Changing a nanobody against an HPt domain, one mutant at a time

The target was an HPt (histidine phosphotransfer) domain-containing protein from Campylobacterota, possibly just one domain of the full protein.

Target sequence: MNNKIDLQTIADELDFDLEDVEMLVEVFLSEANKSLESLKKAVDANNLEDIFKYAHSIKGSASNLTLQEISNTAKKIEDNARKNSVFDYKTTFEILKQLIDNIKI

The site was largely helical. It combined the hydrophobic residues Leu14, Met23, Leu24, Val27, Phe28 and Leu65 with the acidic Glu19, Asp20 and Glu31, as well as Gly60, Ser61 and Asn64. A loop supplied Asp15 and Phe16. The binder was a 121-residue nanobody, numbered here sequentially along its chain.

Starting nanobody: QVQLQESGGGLVQAGGSLRLSCAASGRTLRTYRVGWFRQAPGKEREFVAAIIGSNGKTNYADSVKGRFTISRDNAKNTVYLQMNSLKPEDTAVYYCAATLFLRNIDDAEYWGQGTQVTVSS

Structure prediction before any mutation:
């Protein structure tokens, strides 16, 4: 389900001009998609160190833009990789990817 | 490709003031975090102050609060560090650093060459 991102709400939260938020969301999408590619490879290889690394990156940048659902989903992946816990990384990765894919400017 | 050039360093007596500038080229600093770090001889580089280009919010290391002020001029693509009440302990090479707002300033990807500040007692 594609929802238009509410750039004005983000701008109000961060005290940024709308134009700057639009630019930052575009940068976020470019970098997050690169991190998602690396995260997928890490999940497929069960490489917990890399899973943590790339989830941490997505969590941080999403949190900075107040993209709470994306940040929370990435945090679940990050926390479980850090703990080496039994966790469905593949399903959670697909949820994270879908949330990011749903961002339309 | 952001290039940063510091200026304004020099020799000053304790209690004096200096203003450092960090001029950027290549890209606007509006969507960047820009900060100052310093490194004294034989010591680790340490954070001094940072500013967010877009909204102007600042943060400072405890050792400089009340004495140093970071500011920006987006039209000139320049960040300033006003240093008042200087102490010999402030003697260091001061570096300007920048990174996208989305990232942590400690992980900055763009750095200037540094400018020497020497505070004599």
């Amino acid at each position: 389900m594609n929802n238009k991102i509410d750039l004005q709400t983000i701008a109000d939260e961060l005290d940024f001009d709308l134009e700057d938020v639009e630019m930052l969301v575009e940068v976020f999408l470019s970098e997050a998609n690169k991190s998602l590619e690396s995260l997928k490879k890490a999940v497929d290889a069960n490489n917990l160190e890399d899973i943590f690394k790339y989830a941490h990156s997505i969590k941080g940048s999403a949190s900075n833009l107040t993209l709470q659902e994306i940040s929370n989903t990435a945090k679940k992946i990050e926390d479980n990789a850090r703990k080496n816990s039994v966790f469905d990384y593949k399903t959670t990765f697909e949820i994270l990817k879908q949330l990011i894919d749903n961002i339309k400017i | 490709q952001v290039q940063l050039q510091e200026s304004g360093g020099g020799l000053v007596q304790a209690g004096g003031s200096l203003r450092l500038s960090c001029a950027a080229s290549g890209r606007t600093l509006r969507t960047y975090r820009v900060g100052w770090f310093r490194q004294a001889p034989g010591k680790e580089r340490e954070f001094v102050a940072a500013i967010i280009g877009s909204n102007g919010k600042t943060n400072y290391a405890d050792s400089v609060k009340g004495r140093f002020t970071i500011s920006r001029d987006n039209a000139k693509n320049t960040v300033y560090l006003q240093m008042n009440s200087l102490k010999p302990e402030d003697t260091a090479v001061y570096y300007c650093a920048a990174t996208l707002f989305l990232r942590n300033i400690d992980d900055a990807e763009y750095w200037g060459q540094g400018t020497q500040v020497t505070v004599s007692s």

In the nanobody's CDR1, Arg30 formed salt bridges with the target's Asp17 and Asp20, while Thr31 lay against Met23 and Leu24. In CDR2, Ile52, Ser54 and Asn55 gathered around the target's Phe16. In CDR3, Leu100, Phe101 and Leu102 covered the hydrophobic surface, and Arg103 paired with the target's Glu31.

Each mutant was made from the best design so far, called the parent, and compared with it. All structures and binding effects described here were computed, not measured.

Owing to N55L, the complex was predicted to weaken sharply. The binder's Asn55 had hydrogen-bonded to the backbone of the target's Leu14 and rested against Asp15 and Phe16. Leucine is similar in size but cannot form that bond, a plausible cause of the loss. The mutant could not be placed reliably, so its contacts were unknown.

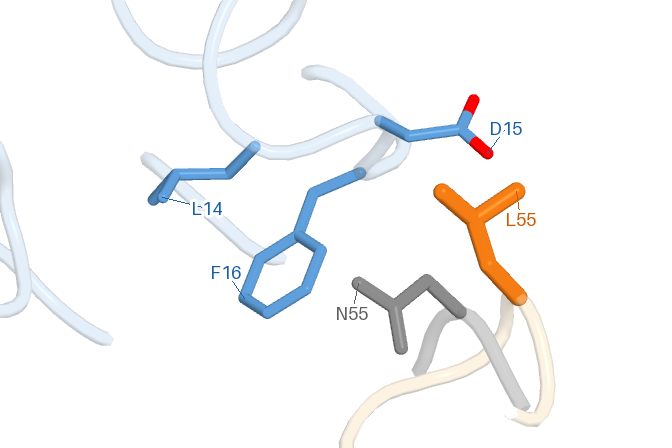
N55L laid onto the parent's pose near Leu14, Asp15 and Phe16, with the old side chain gray, the new one orange and target residues blue. Throughout, dashed lines are the polar contacts of just the one model drawn; some don't hold up in repeat predictions, and the text doesn't count them.

With R30A+N55H in the binder, predicted binding went down steeply, and no trustworthy pose emerged. Alanine removed the charge that had paired with the target's Asp17 and Asp20, while histidine put a bulkier ring where Asn55 had met the Leu14 backbone. Either change could have been responsible.

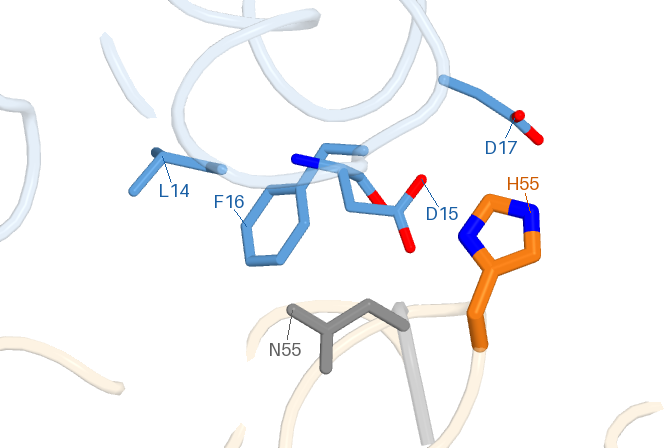
N55H laid onto the parent's pose, with the target's Leu14, Asp15, Phe16 and Asp17.

According to the structural model, N55H+F101Y decreased binding. His55 touched only the target's Asp15, losing the Leu14 hydrogen bond and the Phe16 contact, and the binder's Ile52 also left Phe16. Tyr101 kept the old ring's contacts with Phe16, Leu24 and Asn64, giving up Leu14 but adding a hydrogen bond to the Asn64 backbone. The loosened CDR2 was a likely cause, though neither change was isolated.

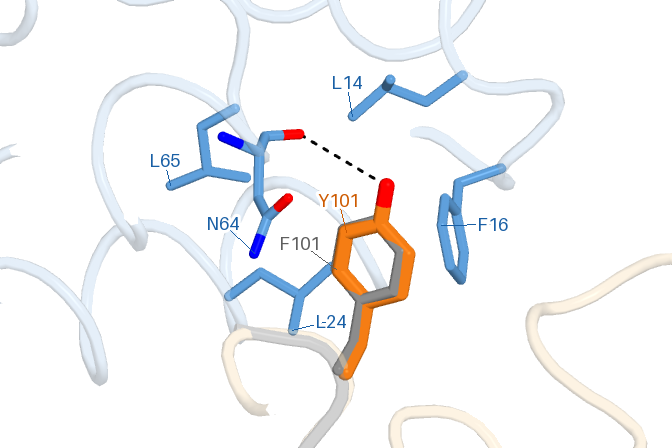
F101Y among the target's Leu14, Phe16, Leu24, Asn64 and Leu65.

The F101L mutant's predicted affinity sank far below the parent's, and its position on the target became uncertain. The binder's Phe101 had spanned the target's Leu14, Phe16, Leu24 and Asn64. Because leucine is also hydrophobic, the result suggested that this spot needed the reach and flat face of an aromatic ring.

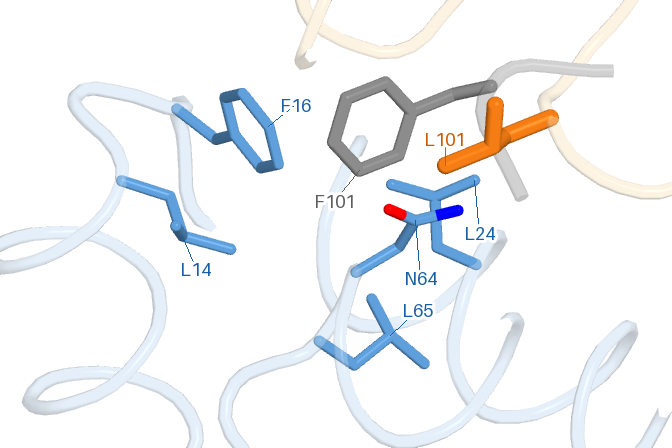
F101L among the target's Leu14, Phe16, Leu24, Asn64 and Leu65.

With I52L+F101N, the modelled complex weakened greatly and had no dependable arrangement. Leucine shifted the branch of a side chain that had leaned on the target's Phe16, and asparagine replaced the ring at binder position 101 with a small polar group. After F101L, losing the ring seemed explanation enough, leaving the effect of I52L unknown.

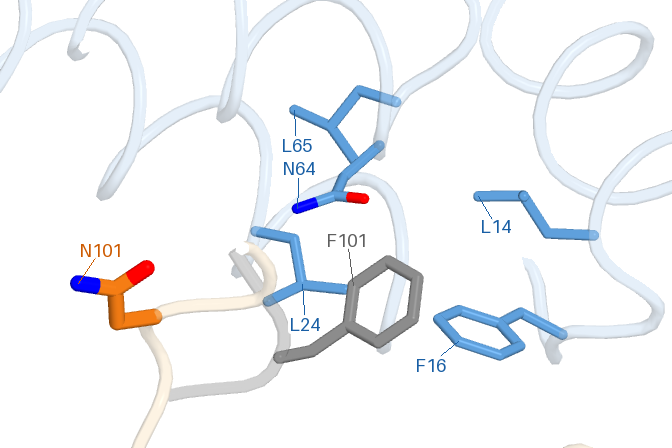
F101N laid onto the parent's pose, with the target's Leu14, Phe16, Leu24, Asn64 and Leu65.

Making R33Y+R103L sent predicted binding far down, with no convincing placement of the binder. Arg33, in CDR1, had only grazed the target's Asn64, whereas Arg103 had formed a salt bridge with Glu31. Leucine offers that carboxylate no polar partner, but the two changes together also removed positive charge facing an acidic site, and their effects could not be separated.

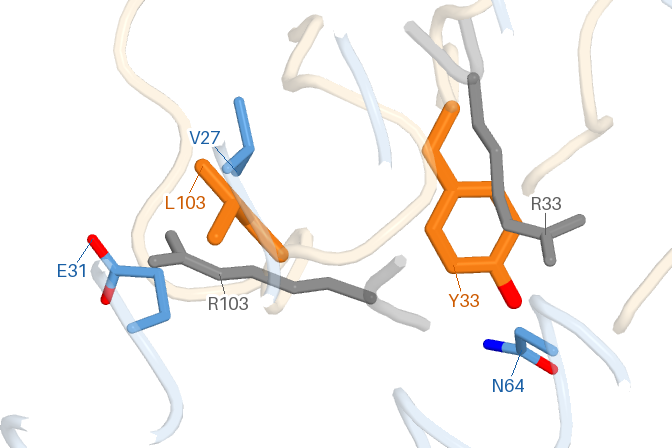
R103L and R33Y, with the target's Val27, Glu31 and Asn64.

In the structural model, T31L+N104D increased binding. Leu31 kept threonine's contacts with the target's Met23 and Leu24 and also reached Asp20. Position 104, in CDR3, had no lasting target contact before or after. A larger nonpolar side chain covering more of the helix was the visible explanation, though Asp104 may have helped indirectly. This mutant became the parent.

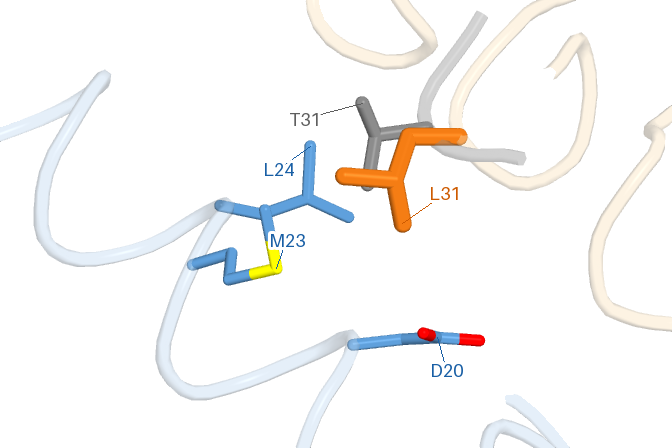
T31L beside the target's Asp20, Met23 and Leu24.

The T99A mutant's computed affinity rose above the parent's. Neither threonine nor alanine at this CDR3 position held a steady contact with the target, but the neighboring Leu100 gained contacts with the target's Leu24 and Val27. The smaller residue may have let the loop settle against the hydrophobic surface. T99A was carried forward into the new parent.

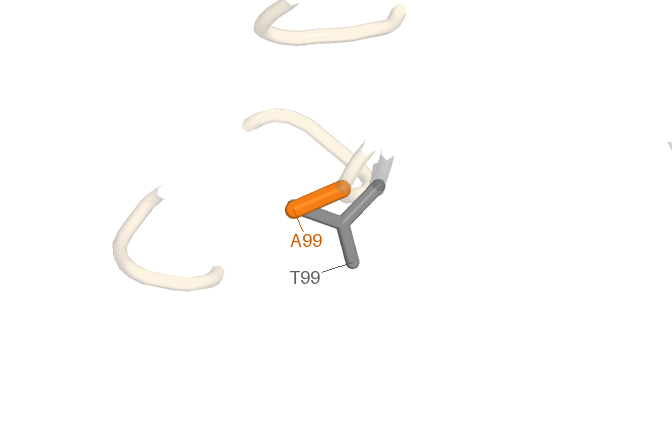
T99A, with no target residue close enough to be drawn.

After S54A+R103H, the complex was predicted to stay about as strong as before. Ala54 still touched the target's Phe16 but lacked serine's hydrogen bond to Asp20. His103 exchanged the salt bridge with Glu31 for a hydrogen bond. Two polar interactions were thus lost or altered at no apparent net cost, and the parent was retained.

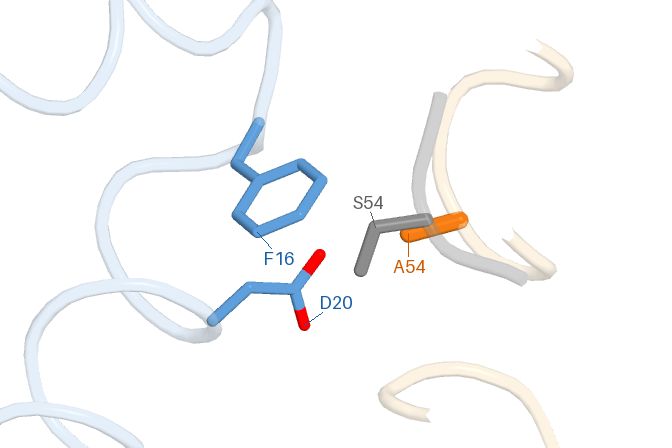
S54A beside the target's Phe16 and Asp20.

When R103H was made alone, predicted binding went down. His103 lay against the target's Glu31 and hydrogen-bonded to it, but a mostly neutral histidine cannot match arginine's charge attraction. Elsewhere, the binder's Arg30 lost its close packing with Asp20, Leu31 traded Leu24 for Phe16, and Ile52 left Phe16. Comparison with the previous mutant hinted that S54A had offset this cost, although the contacts did not show how.

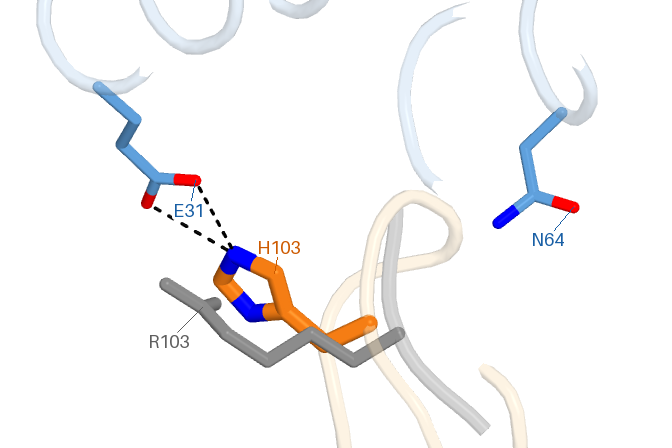
R103H with the target's Glu31 and Asn64.

According to the model, F101D greatly decreased binding and left the pose unresolved. Aspartate put a short, charged side chain where the binder's ring had met the target's Leu14, Phe16 and Leu24. Burying a carboxylate among nonpolar groups is costly, and the result agreed with the earlier signs that position 101 needed a ring.

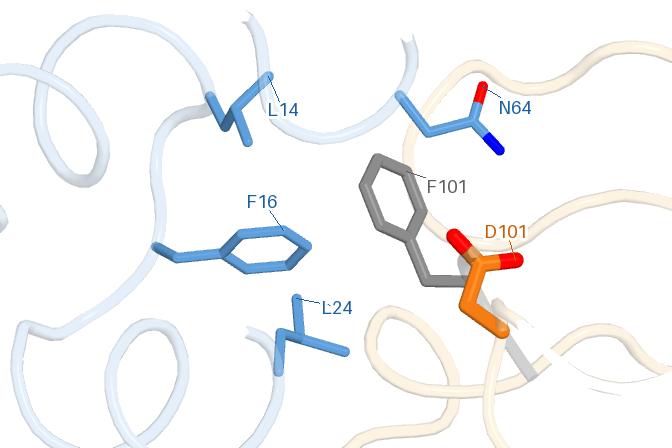
F101D among the target's Leu14, Phe16, Leu24 and Asn64.

The L31Y+N55Y+R103H mutant's expected affinity fell far below the parent's, with no reliable complex to inspect. Large rings replaced Leu31, which had fitted against the target's Asp20, Met23 and Leu24, and Asn55, which had bonded to the Leu14 backbone. Crowding at either place could have added to the cost already seen for R103H.

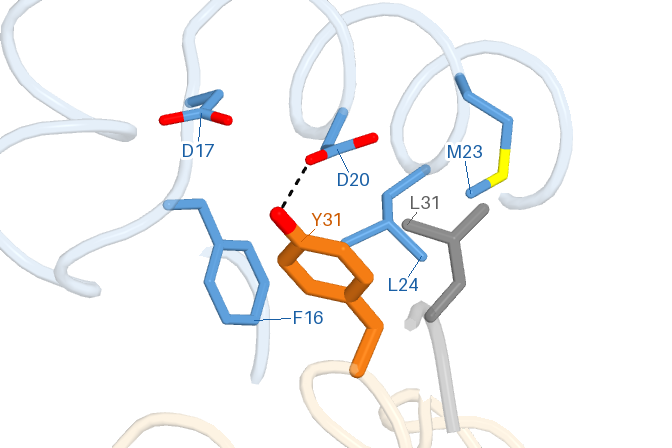
L31Y near the target's Phe16, Asp17, Asp20, Met23 and Leu24.

Owing to L100T+L102F, the predicted complex became much weaker. Thr100 lost leucine's contacts with the target's Leu24 and Val27. Phe102 kept its contacts with Val27, Phe28, Ser61 and Leu65 and its backbone hydrogen bond to Asn64, and it spread onto Leu24 and Asn64. However, the binder's Arg103 lost its salt bridge with Glu31. The larger ring may have displaced its neighbor, though Thr100 could also have been to blame.

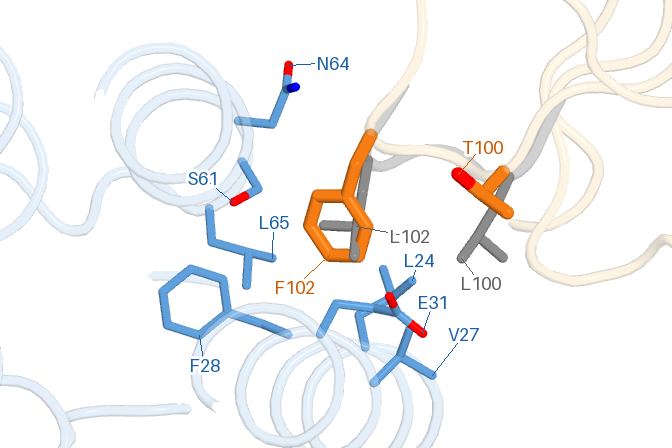
L102F and L100T, with the target's Leu24, Val27, Phe28, Glu31, Ser61, Asn64 and Leu65.

With G53W+F101Y+R103H in the binder, predicted binding went up. Tyr101 gave up the target's Leu14 but kept Phe16, Leu24 and Asn64, and it formed hydrogen bonds with Asn64 that involved backbone atoms on both sides. His103 hydrogen-bonded to Glu31 in place of the salt bridge, and Leu100 lost its hold on Leu24 and Val27. Position 53, in CDR2, made no steady target contact as glycine or tryptophan.

Since R103H alone had been unfavorable, the gain plausibly came from tyrosine's added polar anchoring, an indirect effect of Trp53, or the combination. All three changes passed into the new parent.

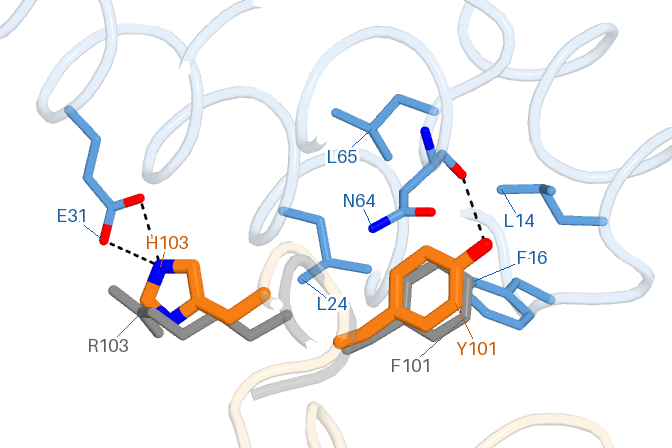
F101Y and R103H, with the target's Leu14, Phe16, Leu24, Glu31, Asn64 and Leu65.

The structural model indicated that I52D decreased binding. The binder's Ile52 had rested on the target's Phe16, whereas aspartate found no stable partner, and nearby Ser54 lost its hydrogen bond to Asp20. A nonpolar side chain here probably both covered the aromatic ring and helped hold CDR2 in place.

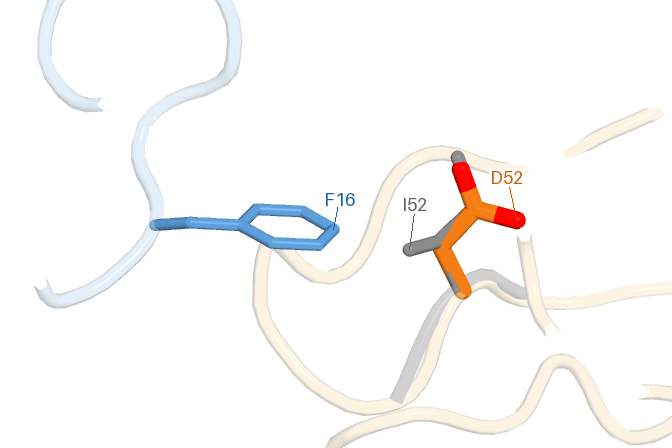
I52D beside the target's Phe16.

The R30L+L102T mutant's predicted affinity dropped far beneath the parent's, and its pose could not be trusted. In this parent, Arg30 formed salt bridges with the target's Glu19 and Asp20, which leucine could not replace. Threonine was smaller and more polar than Leu102, which had nestled among Val27, Phe28, Ser61 and Leu65. Either loss might have been decisive.

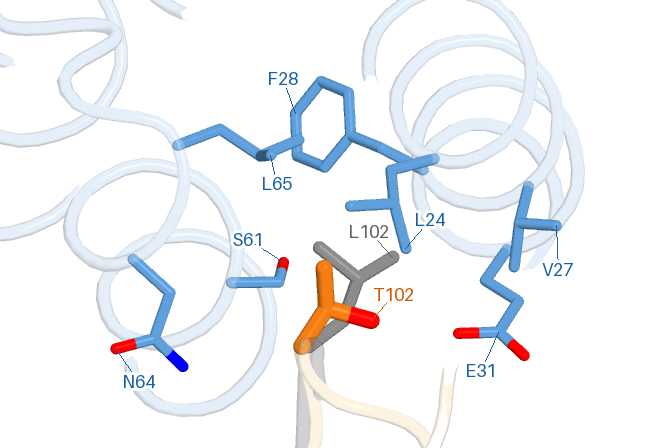
L102T with the target's Leu24, Val27, Phe28, Glu31, Ser61, Asn64 and Leu65.

With R30Y+Y101D+L102F, the complex was computed to weaken severely, and the binder adopted a different pose. Tyr30 touched the target's Leu24 instead of pairing with Glu19 and Asp20. Asp101 merely brushed Lys59, and Phe102 had no consistent contact. Removing both the CDR1 charge and the ring at position 101 probably left too little to hold the original arrangement.

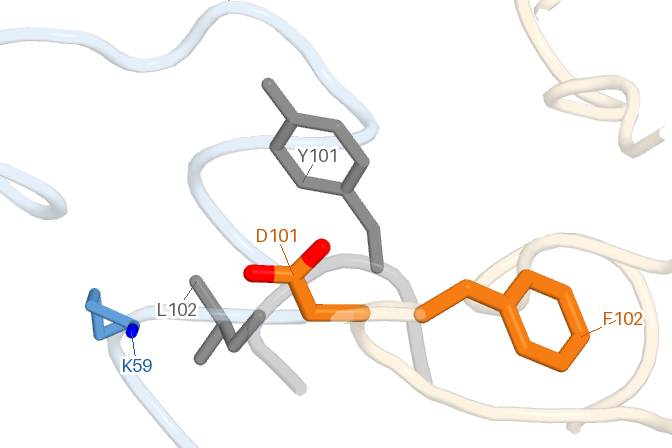
L102F and Y101D near the target's Lys59, with the old binder laid onto the new pose.

Introducing Y101R+L102F lowered predicted binding a great deal. Arg101 lay along the target's Leu14, Phe16 and Leu24 but lost tyrosine's bonds to Asn64, and it brought charge into a nonpolar patch. Phe102 extended its contacts to Leu24 and Glu31 and added a backbone hydrogen bond to Ser61. Meanwhile, the binder's Ser54 lost its bond to Asp20 and Asn55 left Phe16. Broader contact at one position evidently did not make up for a poorer fit elsewhere.

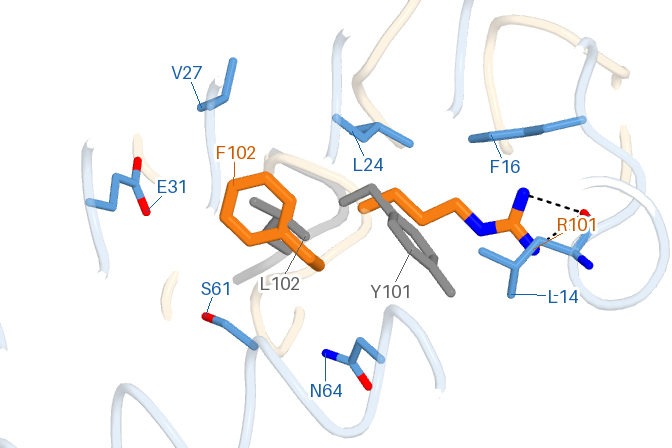
L102F and Y101R, with the target's Leu14, Phe16, Leu24, Val27, Glu31, Ser61 and Asn64.

According to the structural model, L31R+S54T+N55S strongly decreased binding. Arg31 gained a salt bridge with the target's Asp20 and kept Met23, but left Leu24. Thr54 stayed on Phe16 without bonding to Asp20, Ser55 only skimmed Leu14 and Asp15, and Ile52 lost Phe16. His103 gained some contact with Glu31. The new ion pair apparently could not repay the lost hydrophobic contact and the loosened CDR2.

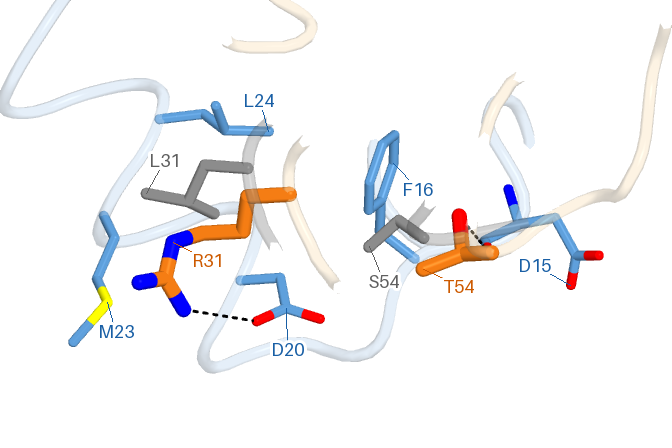
L31R and S54T, with the target's Asp15, Phe16, Asp20, Met23 and Leu24.

The best design overall carried T31L+G53W+T99A+F101Y+R103H+N104D. It was predicted to bind far better than the starting nanobody, with a confidently modelled interface.

Final nanobody: QVQLQESGGGLVQAGGSLRLSCAASGRTLRLYRVGWFRQAPGKEREFVAAIIWSNGKTNYADSVKGRFTISRDNAKNTVYLQMNSLKPEDTAVYYCAAALYLHDIDDAEYWGQGTQVTVSS

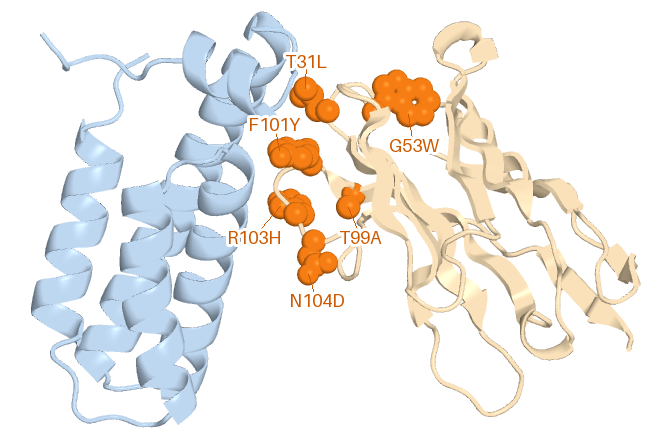
The whole final complex, with the target pale blue, the binder pale orange and the side chains that differ from the start shown as orange spheres.

Taken together, the predictions favored a hydrophobic CDR3 center. Binder position 101 needed an aromatic ring, phenylalanine or tyrosine, against the target's Phe16, Leu24 and Asn64. Leucine was preferred at 102, beside Val27, Phe28 and Leu65, although alternatives were tested only alongside other changes. A small alanine at 99 helped without touching the target.

Around that center, the predictions favored Leu31 on the target's Met23 and Leu24, nonpolar Ile52 on Phe16, Asn55 bonded to the Leu14 backbone, and positively charged Arg30 facing Glu19 and Asp20. Position 103 suited a polar partner for Glu31, with arginine better in the direct comparison and histidine workable in combination. Ser54's hydrogen bond appeared more dispensable. The predictions argued against replacing Asn55, removing the ring at 101, putting charge into the hydrophobic contacts, or assuming that a bulkier side chain would bind better simply because it touched more of the target.